A tryptophan on one of the target's strands, with two phenylalanines and an isoleucine nearby, gives this site its greasy character. The target is RlpA, a probable endolytic peptidoglycan transglycosylase from an unclassified Bacteroidota bacterium, or possibly one domain of it.

Target: MHAQESVVDSVWKPVYCDTGYASFYANKFEGRRTANGERYRKKYFTAAHKTLPFGTFLKVTNPKNYKWVIVRVNDRGPHHKKRIIDLSFKAAKHLGIMRSSGIAKVYIEEVPKISPQQKE

Starting minibinder: QEEGEEEEEEEEEDERLQAAFQALSEKLAAKVRAGGMSKSEAYNLVFRAARQTGLFDELSIRRMIATVYVMARQ

Folding the sequences together gives this model.
């Protein structure tokens, strides 16, 4: 049994983190299906990851400028050994990696699952 | 072209919405860090506020909540 809300409410405990290279989707992928069956949309904050469950939220940080974004895993890849994540265009733009070679070192950290309550 | 202008206007509106959400999230996270609000209260406020606008789908709202979580830990 996984007690995600109690962990989130009391103590920050990252489940997964990594450092590695990120790139981002080219415009030609707009509208193509991702591995989880969604369509890639450059305007959303999404990412491809090799193994993390679809729906996982990640904090992605650019250590050069300290900017960060939250993305949701909805695709598989990258299929390149040195890259750990492919970012949507919107995520890459927010991180400030659009002005580089299209590849940038990032830090990624899993955000635990959070279920909002609709108490009255 | 109209199609090009609509895309540019949509991108600009999306950026303004993201900025407004960022500001709200920062305010709520600051209250959580100061002990003036629980994390659960902050999440529920974001959830309800976002739903009331009618401008965000559920996945976008869940991302907003994840953003508040990260900010409250900083």
């Amino acid at each position: 049994m996984h007690a995600q809300e109690s962990v989130v409410d009391s103590v920050w405990k990252p489940v997964y983190c990594d450092t590695g290279y990120a790139s981002f989707y080219a415009n030609k992928f707009e509208g193509r299906r991702t591995a989880n069956g969604e369509r890639y949309r450059k305007k959303y904050f999404t990412a491809a990851h090799k193994t993390l469950p679809f729906g996982t939220f990640l904090k992605v940080t650019n250590p050069k400028n300290y900017k960060w974004v939250i993305v949701r895993v909805n695709d598989r890849g990258p299929h390149h050994k040195k890259r750990i994540i492919d970012l949507s265009f919107k995520a890459a733009k927010h991180l400030g990696i659009m002005r580089s070679s299209g590849i940038a070192k990032v830090y990624i950290e899993e955000v635990p699952k959070i279920s909002p309550q609709q108490k009255e | 072209q109209e199609e090009g202008e609509e895309e540019e206007e949509e991108e600009e509106e999306d950026e303004r919405l993201q900025a407004a959400f960022q500001a709200l999230s920062e305010k709520l996270a600051a209250k959580v860090r100061a002990g003036g609000m629980s994390k659960s209260e902050a999440y529920n406020l974001v959830f309800r506020a976002a739903r009331q606008t009618g401008l965000f789908d559920e996945l976008s709202i869940r991302r907003m909540i994840a953003t508040v979580y990260v900010m409250a830990r900083q």

Structures and effects alike come from comparing computed models, and nothing here is measured. Residues are the binder's unless I assign them to the target.

At the start, helix 3 lies across target F45, F57, W68 and I70. Helix 2 reaches the target's loops near both termini, and helix 1 forms salt bridges with target lysines. Each mutant is built on the reference, meaning the best design so far.

The first edit is D14E in helix 1, where the aspartate pairs with target K90. Swap it in and the binder is predicted to bind about like the reference, which stays. The longer glutamate finds no lasting partner, so that salt bridge seems dispensable.

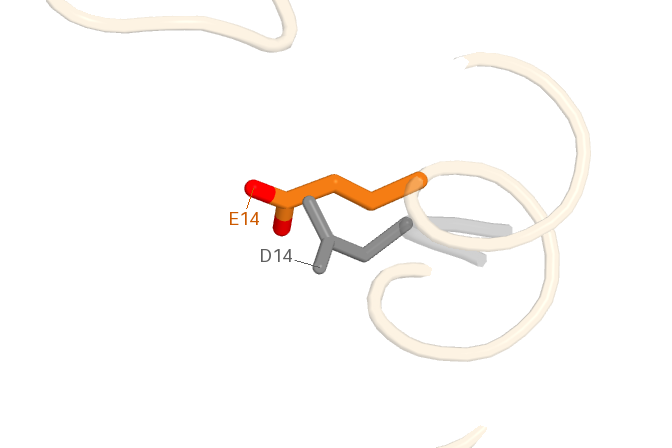
D14E with no target residue near enough to draw; close-ups show old side chains in gray, new ones in orange and target residues in blue. The close-ups each come from a single predicted structure, whose polar contacts are dashed; the discussion ignores those that don't recur across predictions.

In S38T+N44R, the loop serine has no regular partner, while N44 in helix 2 rests against target Q117 and hydrogen bonds to its backbone. The predicted outcome is a gain of affinity, and this becomes the reference. T38 stays unengaged and R44 only grazes target P116, so the contacts don't explain the gain.

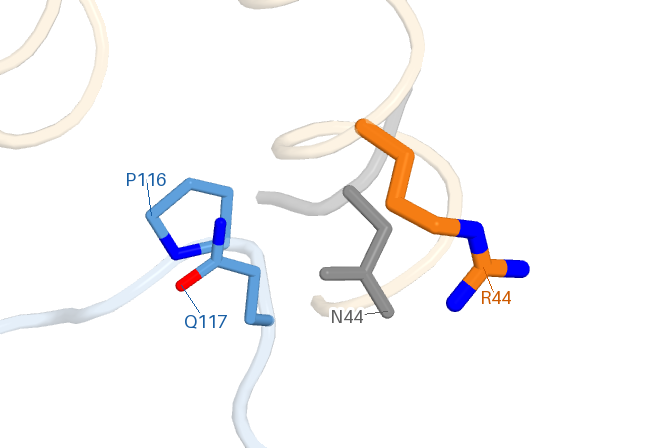
N44R beside target P116 and Q117.

E7K+R63F changes a free helix 1 glutamate and a helix 3 arginine that lies across target F45, F57 and I70, hydrogen bonding to the last one's backbone. With this pair, modelled association deteriorates sharply. K7 stays free, and F63 keeps the greasy contacts and adds target V71, but cannot donate the hydrogen bond. Hydrophobic contact alone may not replace arginine, though E7K could contribute.

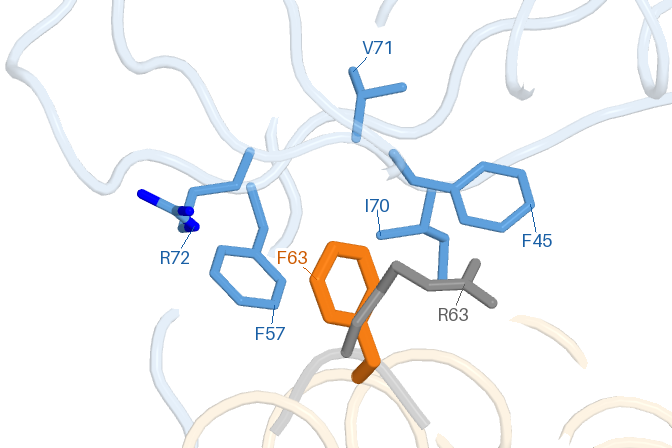
R63F among target F45, F57, I70, V71 and R72.

F47R+R73Q replaces a helix 2 ring resting on target P116 and a helix 3 arginine paired with target E109. Swap these in and the predicted binder is much weaker. The model cannot place it reliably, so blaming either the charge beside the proline or the missing salt bridge is guesswork.

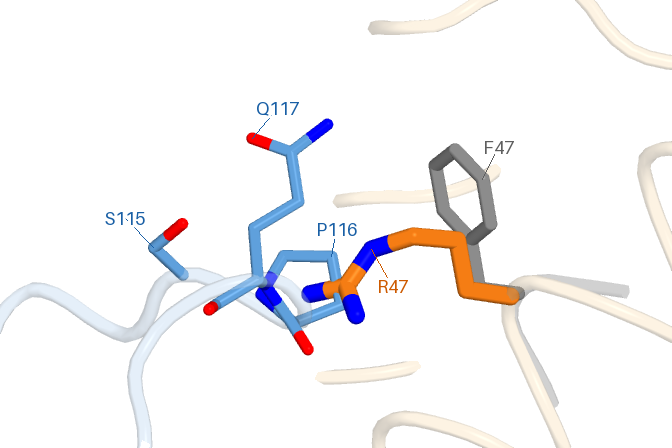
F47R overlaid on the earlier pose, near target S115, P116 and Q117.

Q18D alters a helix 1 glutamine with no consistent target contact. The prediction is a gain of affinity, and the edit is carried forward. D18 forms a salt bridge with target K90, and since it is the only edit, that charge pairing is the likely cause.

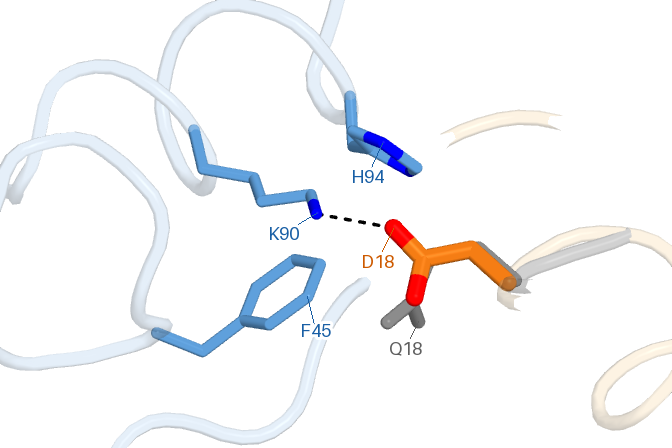
Q18D with target F45, K90 and H94.

S40A takes the hydroxyl off a helix 2 serine that by now has no regular partner. With it, modelled association seems to hold, and the reference is unchanged. Alanine is equally unengaged, suggesting the hydroxyl does little in this pose.

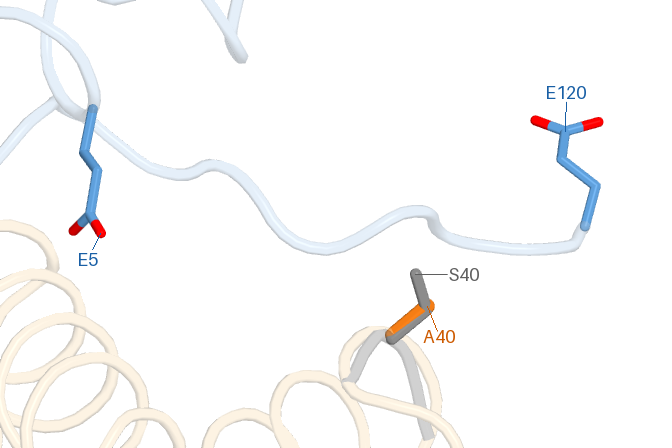
S40A near target E5 and E120.

In D14Q+F47L, the aspartate now only brushes target K43 and K90, and the phenylalanine only brushes target P116. Swap in both and you get a stronger predicted binder, the new reference. Q14 settles against target K43, while L47 has no lasting contact. Elsewhere, V32 meets target V7, M37 forms a backbone-to-backbone hydrogen bond with that valine, and Y43 reaches target P116, although R63 loses its hydrogen bond. The new hold on target V7 may explain the gain, but neither edit can be credited alone.

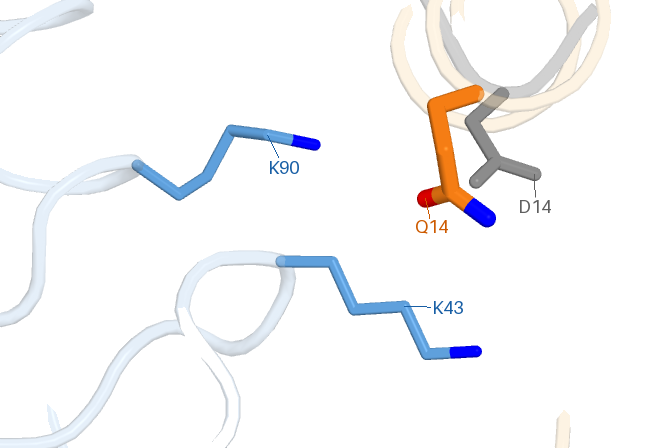
D14Q with target K43 and K90.

E41Q+A66Y changes an unengaged helix 2 glutamate and a helix 3 alanine sitting against target F57. The predicted outcome is a large loss of affinity. Q41 stays free and Y66 reaches target F57, V111, K113 and I114, but the binder shifts, and V32 and M37 let go of target V7. The ring probably needs more room than this pose offers.

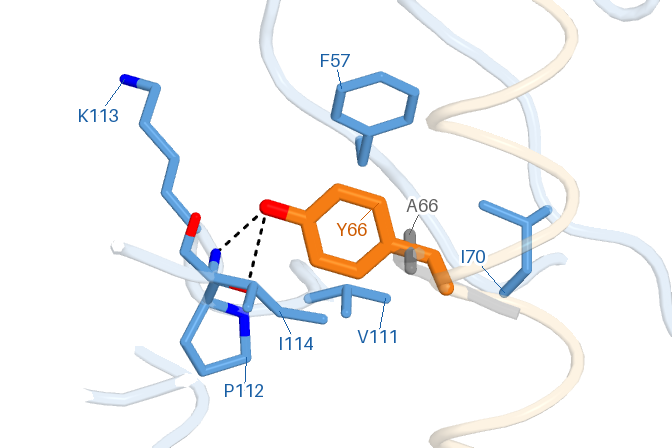
A66Y among target F57, I70, V111, P112, K113 and I114.

M37L+S40A involves the loop residue whose backbone bonds to target V7, plus the serine, now just within reach of target P116. With these, modelled association deteriorates badly. The pose moves, L37 lacks the backbone bond, and A40 merely skims target E120. S40A was harmless on an earlier reference, so I suspect leucine, whose branching may unsettle the loop.

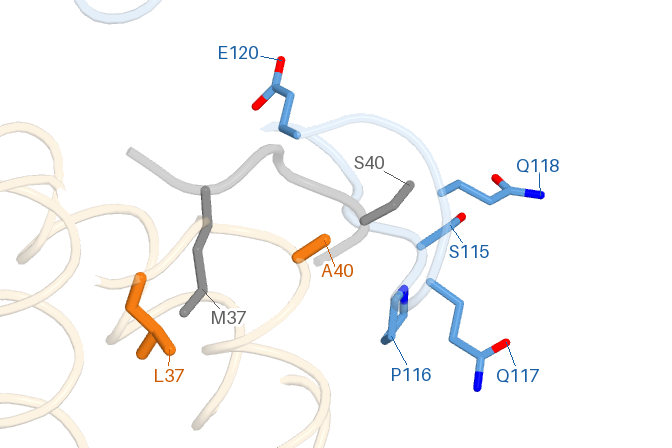
S40A and M37L, with target S115, P116, Q117, Q118 and E120.

S40A+R63V pairs the same serine edit with replacing the arginine that covers target F45, F57 and I70. Swap them in and predicted binding is far weaker. A40 has no partner, V63 keeps target F45 and I70 but misses F57, and V32 and M37 release target V7. Valine looks too short to span the patch.

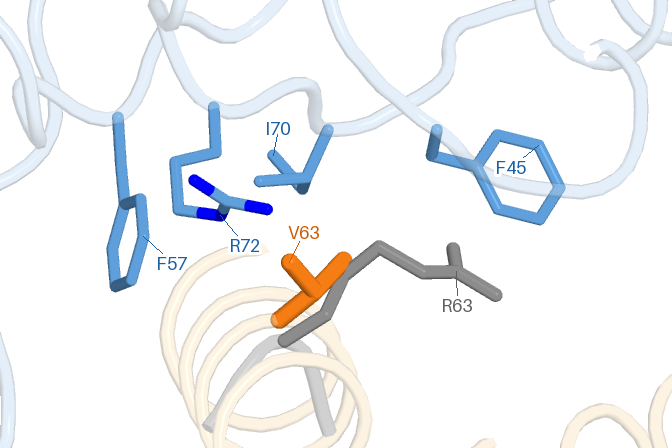
R63V with target F45, F57, I70 and R72.

In Y43A+A72Y, the helix 2 tyrosine leans on target I114 and P116, and the helix 3 alanine lightly touches target V7 and V8. The prediction is a steep drop in affinity. The binder shifts, neither new residue engages, and V32, M37 and Y69 all lose target V7. Plausibly one edit removes useful packing while the other crowds the target's N-terminal segment.

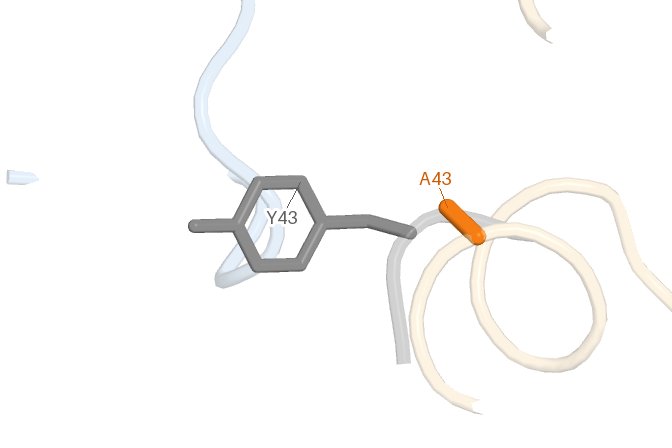
Y43A, with the old binder overlaid on the new pose and no target residue near enough to draw.

T38S+R62E changes the loop threonine, which now contacts target Q4, and a helix 3 arginine lying against target F57. With this pair, modelled association falls off sharply. S38 loses its partner and several contacts with target V7 go, while E62 still touches target F57. The missing methyl could matter, as could putting an acid beside an aromatic ring.

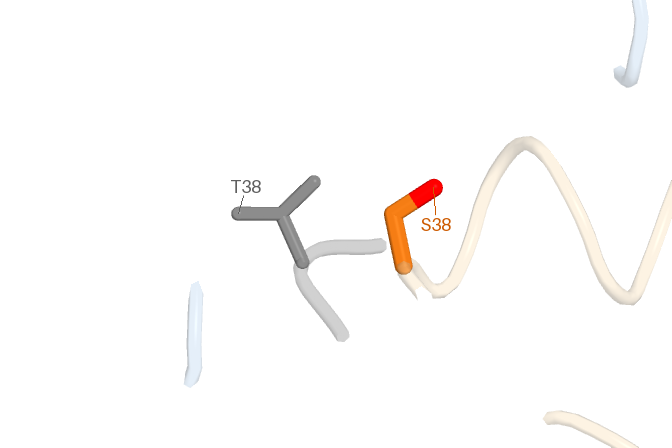
T38S, with the old binder overlaid on the new pose and no target residue in drawing range.

R63V+A66E changes two residues touching target F57, the arginine also covering target F45 and I70. Swap in both and the binder is expected to be much weaker. No trustworthy pose emerges, but a shortened side chain and a carboxylate would both seem poor matches for this greasy surface.

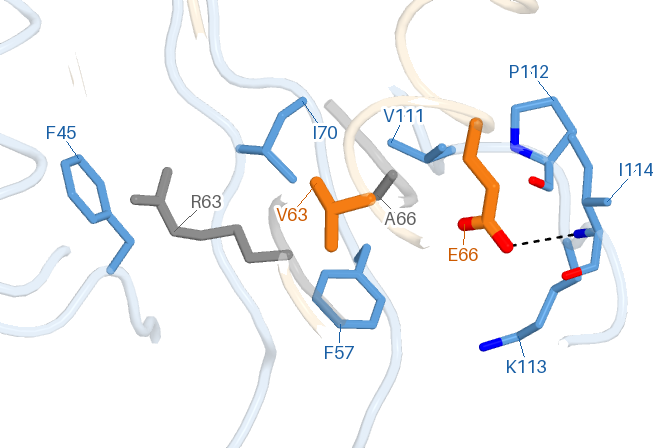
A66E and R63V with target F45, F57, I70 and V111 through I114.

In D57E+A72V, the loop aspartate grazes target Y44 and the alanine grazes target V7 and V8. The predicted outcome is a large loss of affinity. E57 still only grazes target Y44, but V72 makes no lasting contact, the pose shifts, and V32 and M37 lose target V7. Even valine may be too big at 72.

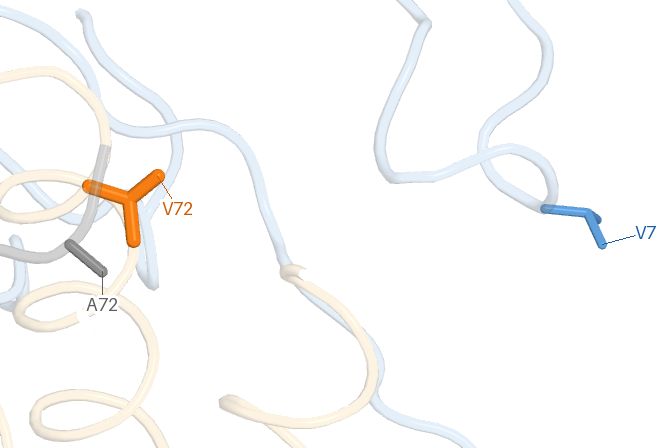
A72V beside target V7.

Y43R+A72D puts charges where tyrosine meets target I114 and P116 and alanine borders target V7 and V8. With them, modelled association deteriorates severely. The binder's placement is too uncertain to read, though both sets of neighbours are nonpolar and would offer a charge little compensation.

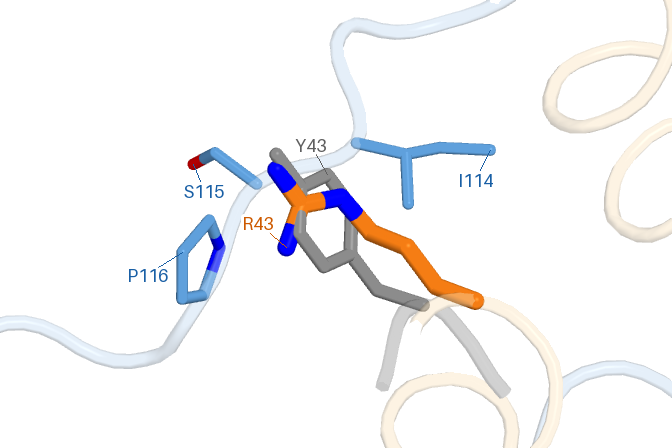
Y43R overlaid on the earlier pose, by target I114, S115 and P116.

T38K+A72M replaces the threonine against target Q4 and that same alanine near target V7 and V8. Swap these in and the predicted binder is weaker. Neither new side chain engages, and although K39 gains a salt bridge with target D9, V32 and M37 again lose target V7. Flexible methionine may be easier to accommodate than the other replacements at 72, but the partner edits differ.

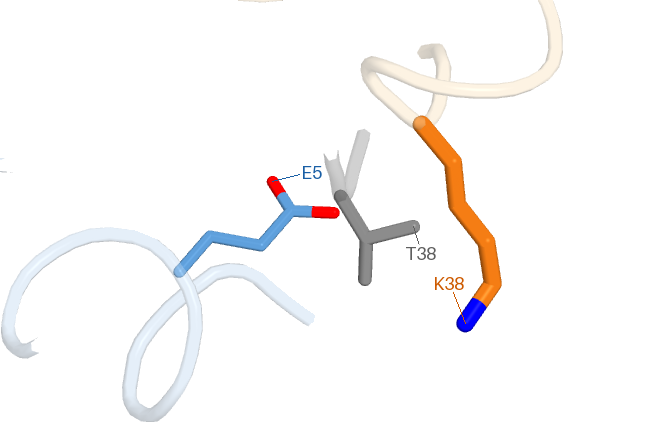
T38K, with the old binder overlaid on the new pose, near target E5.

V32I+R63Y changes the helix 1 valine touching target V7 and the arginine over target F45, F57 and I70. The prediction is a large loss of affinity. Y63 keeps those contacts and hydrogen bonds to the backbone of target I70, yet I32, M37 and Y69 all miss target V7, and T67 leaves target W68. Isoleucine may crowd its spot, or tyrosine may lack arginine's charge and flexibility.

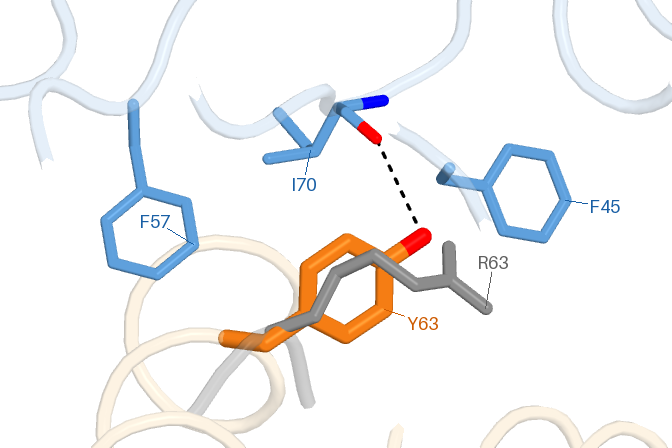
R63Y with target F45, F57 and I70.

The best design overall carries D14Q+Q18D+S38T+N44R+F47L. It is predicted to bind far better than the start, with a confidently modelled interface.

Final sequence: QEEGEEEEEEEEEQERLDAAFQALSEKLAAKVRAGGMTKSEAYRLVLRAARQTGLFDELSIRRMIATVYVMARQ

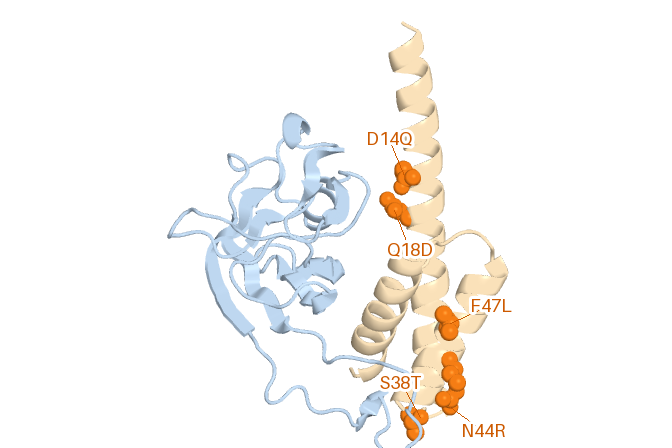
The final complex, with the target pale blue, the binder pale orange and side chains that differ from the start as orange spheres.

For this target, the predictions favor a helix 3 that covers the hydrophobic strands. That means long arginines at 62 and 63 against target F57, a small alanine at 66, and T67, V70 and M71 against target W68. Y69 and R73 meet target V7 and W12, while the aromatic Y43 covers target I114 and P116.

They also favor holding the target's N-terminal segment with V32, the M37 backbone and T38, with alanine at 72 leaving room. On helix 1, an acid at 18 to pair with target K90 is the one gain traced to a single edit, and a neutral glutamine at 14 sits against target K43.

The models argue against bulk at 66 or 72, new charges facing the nonpolar patches, and replacing R63 or Y43. Those warnings all come from paired edits, so treat the blame on any one position as provisional.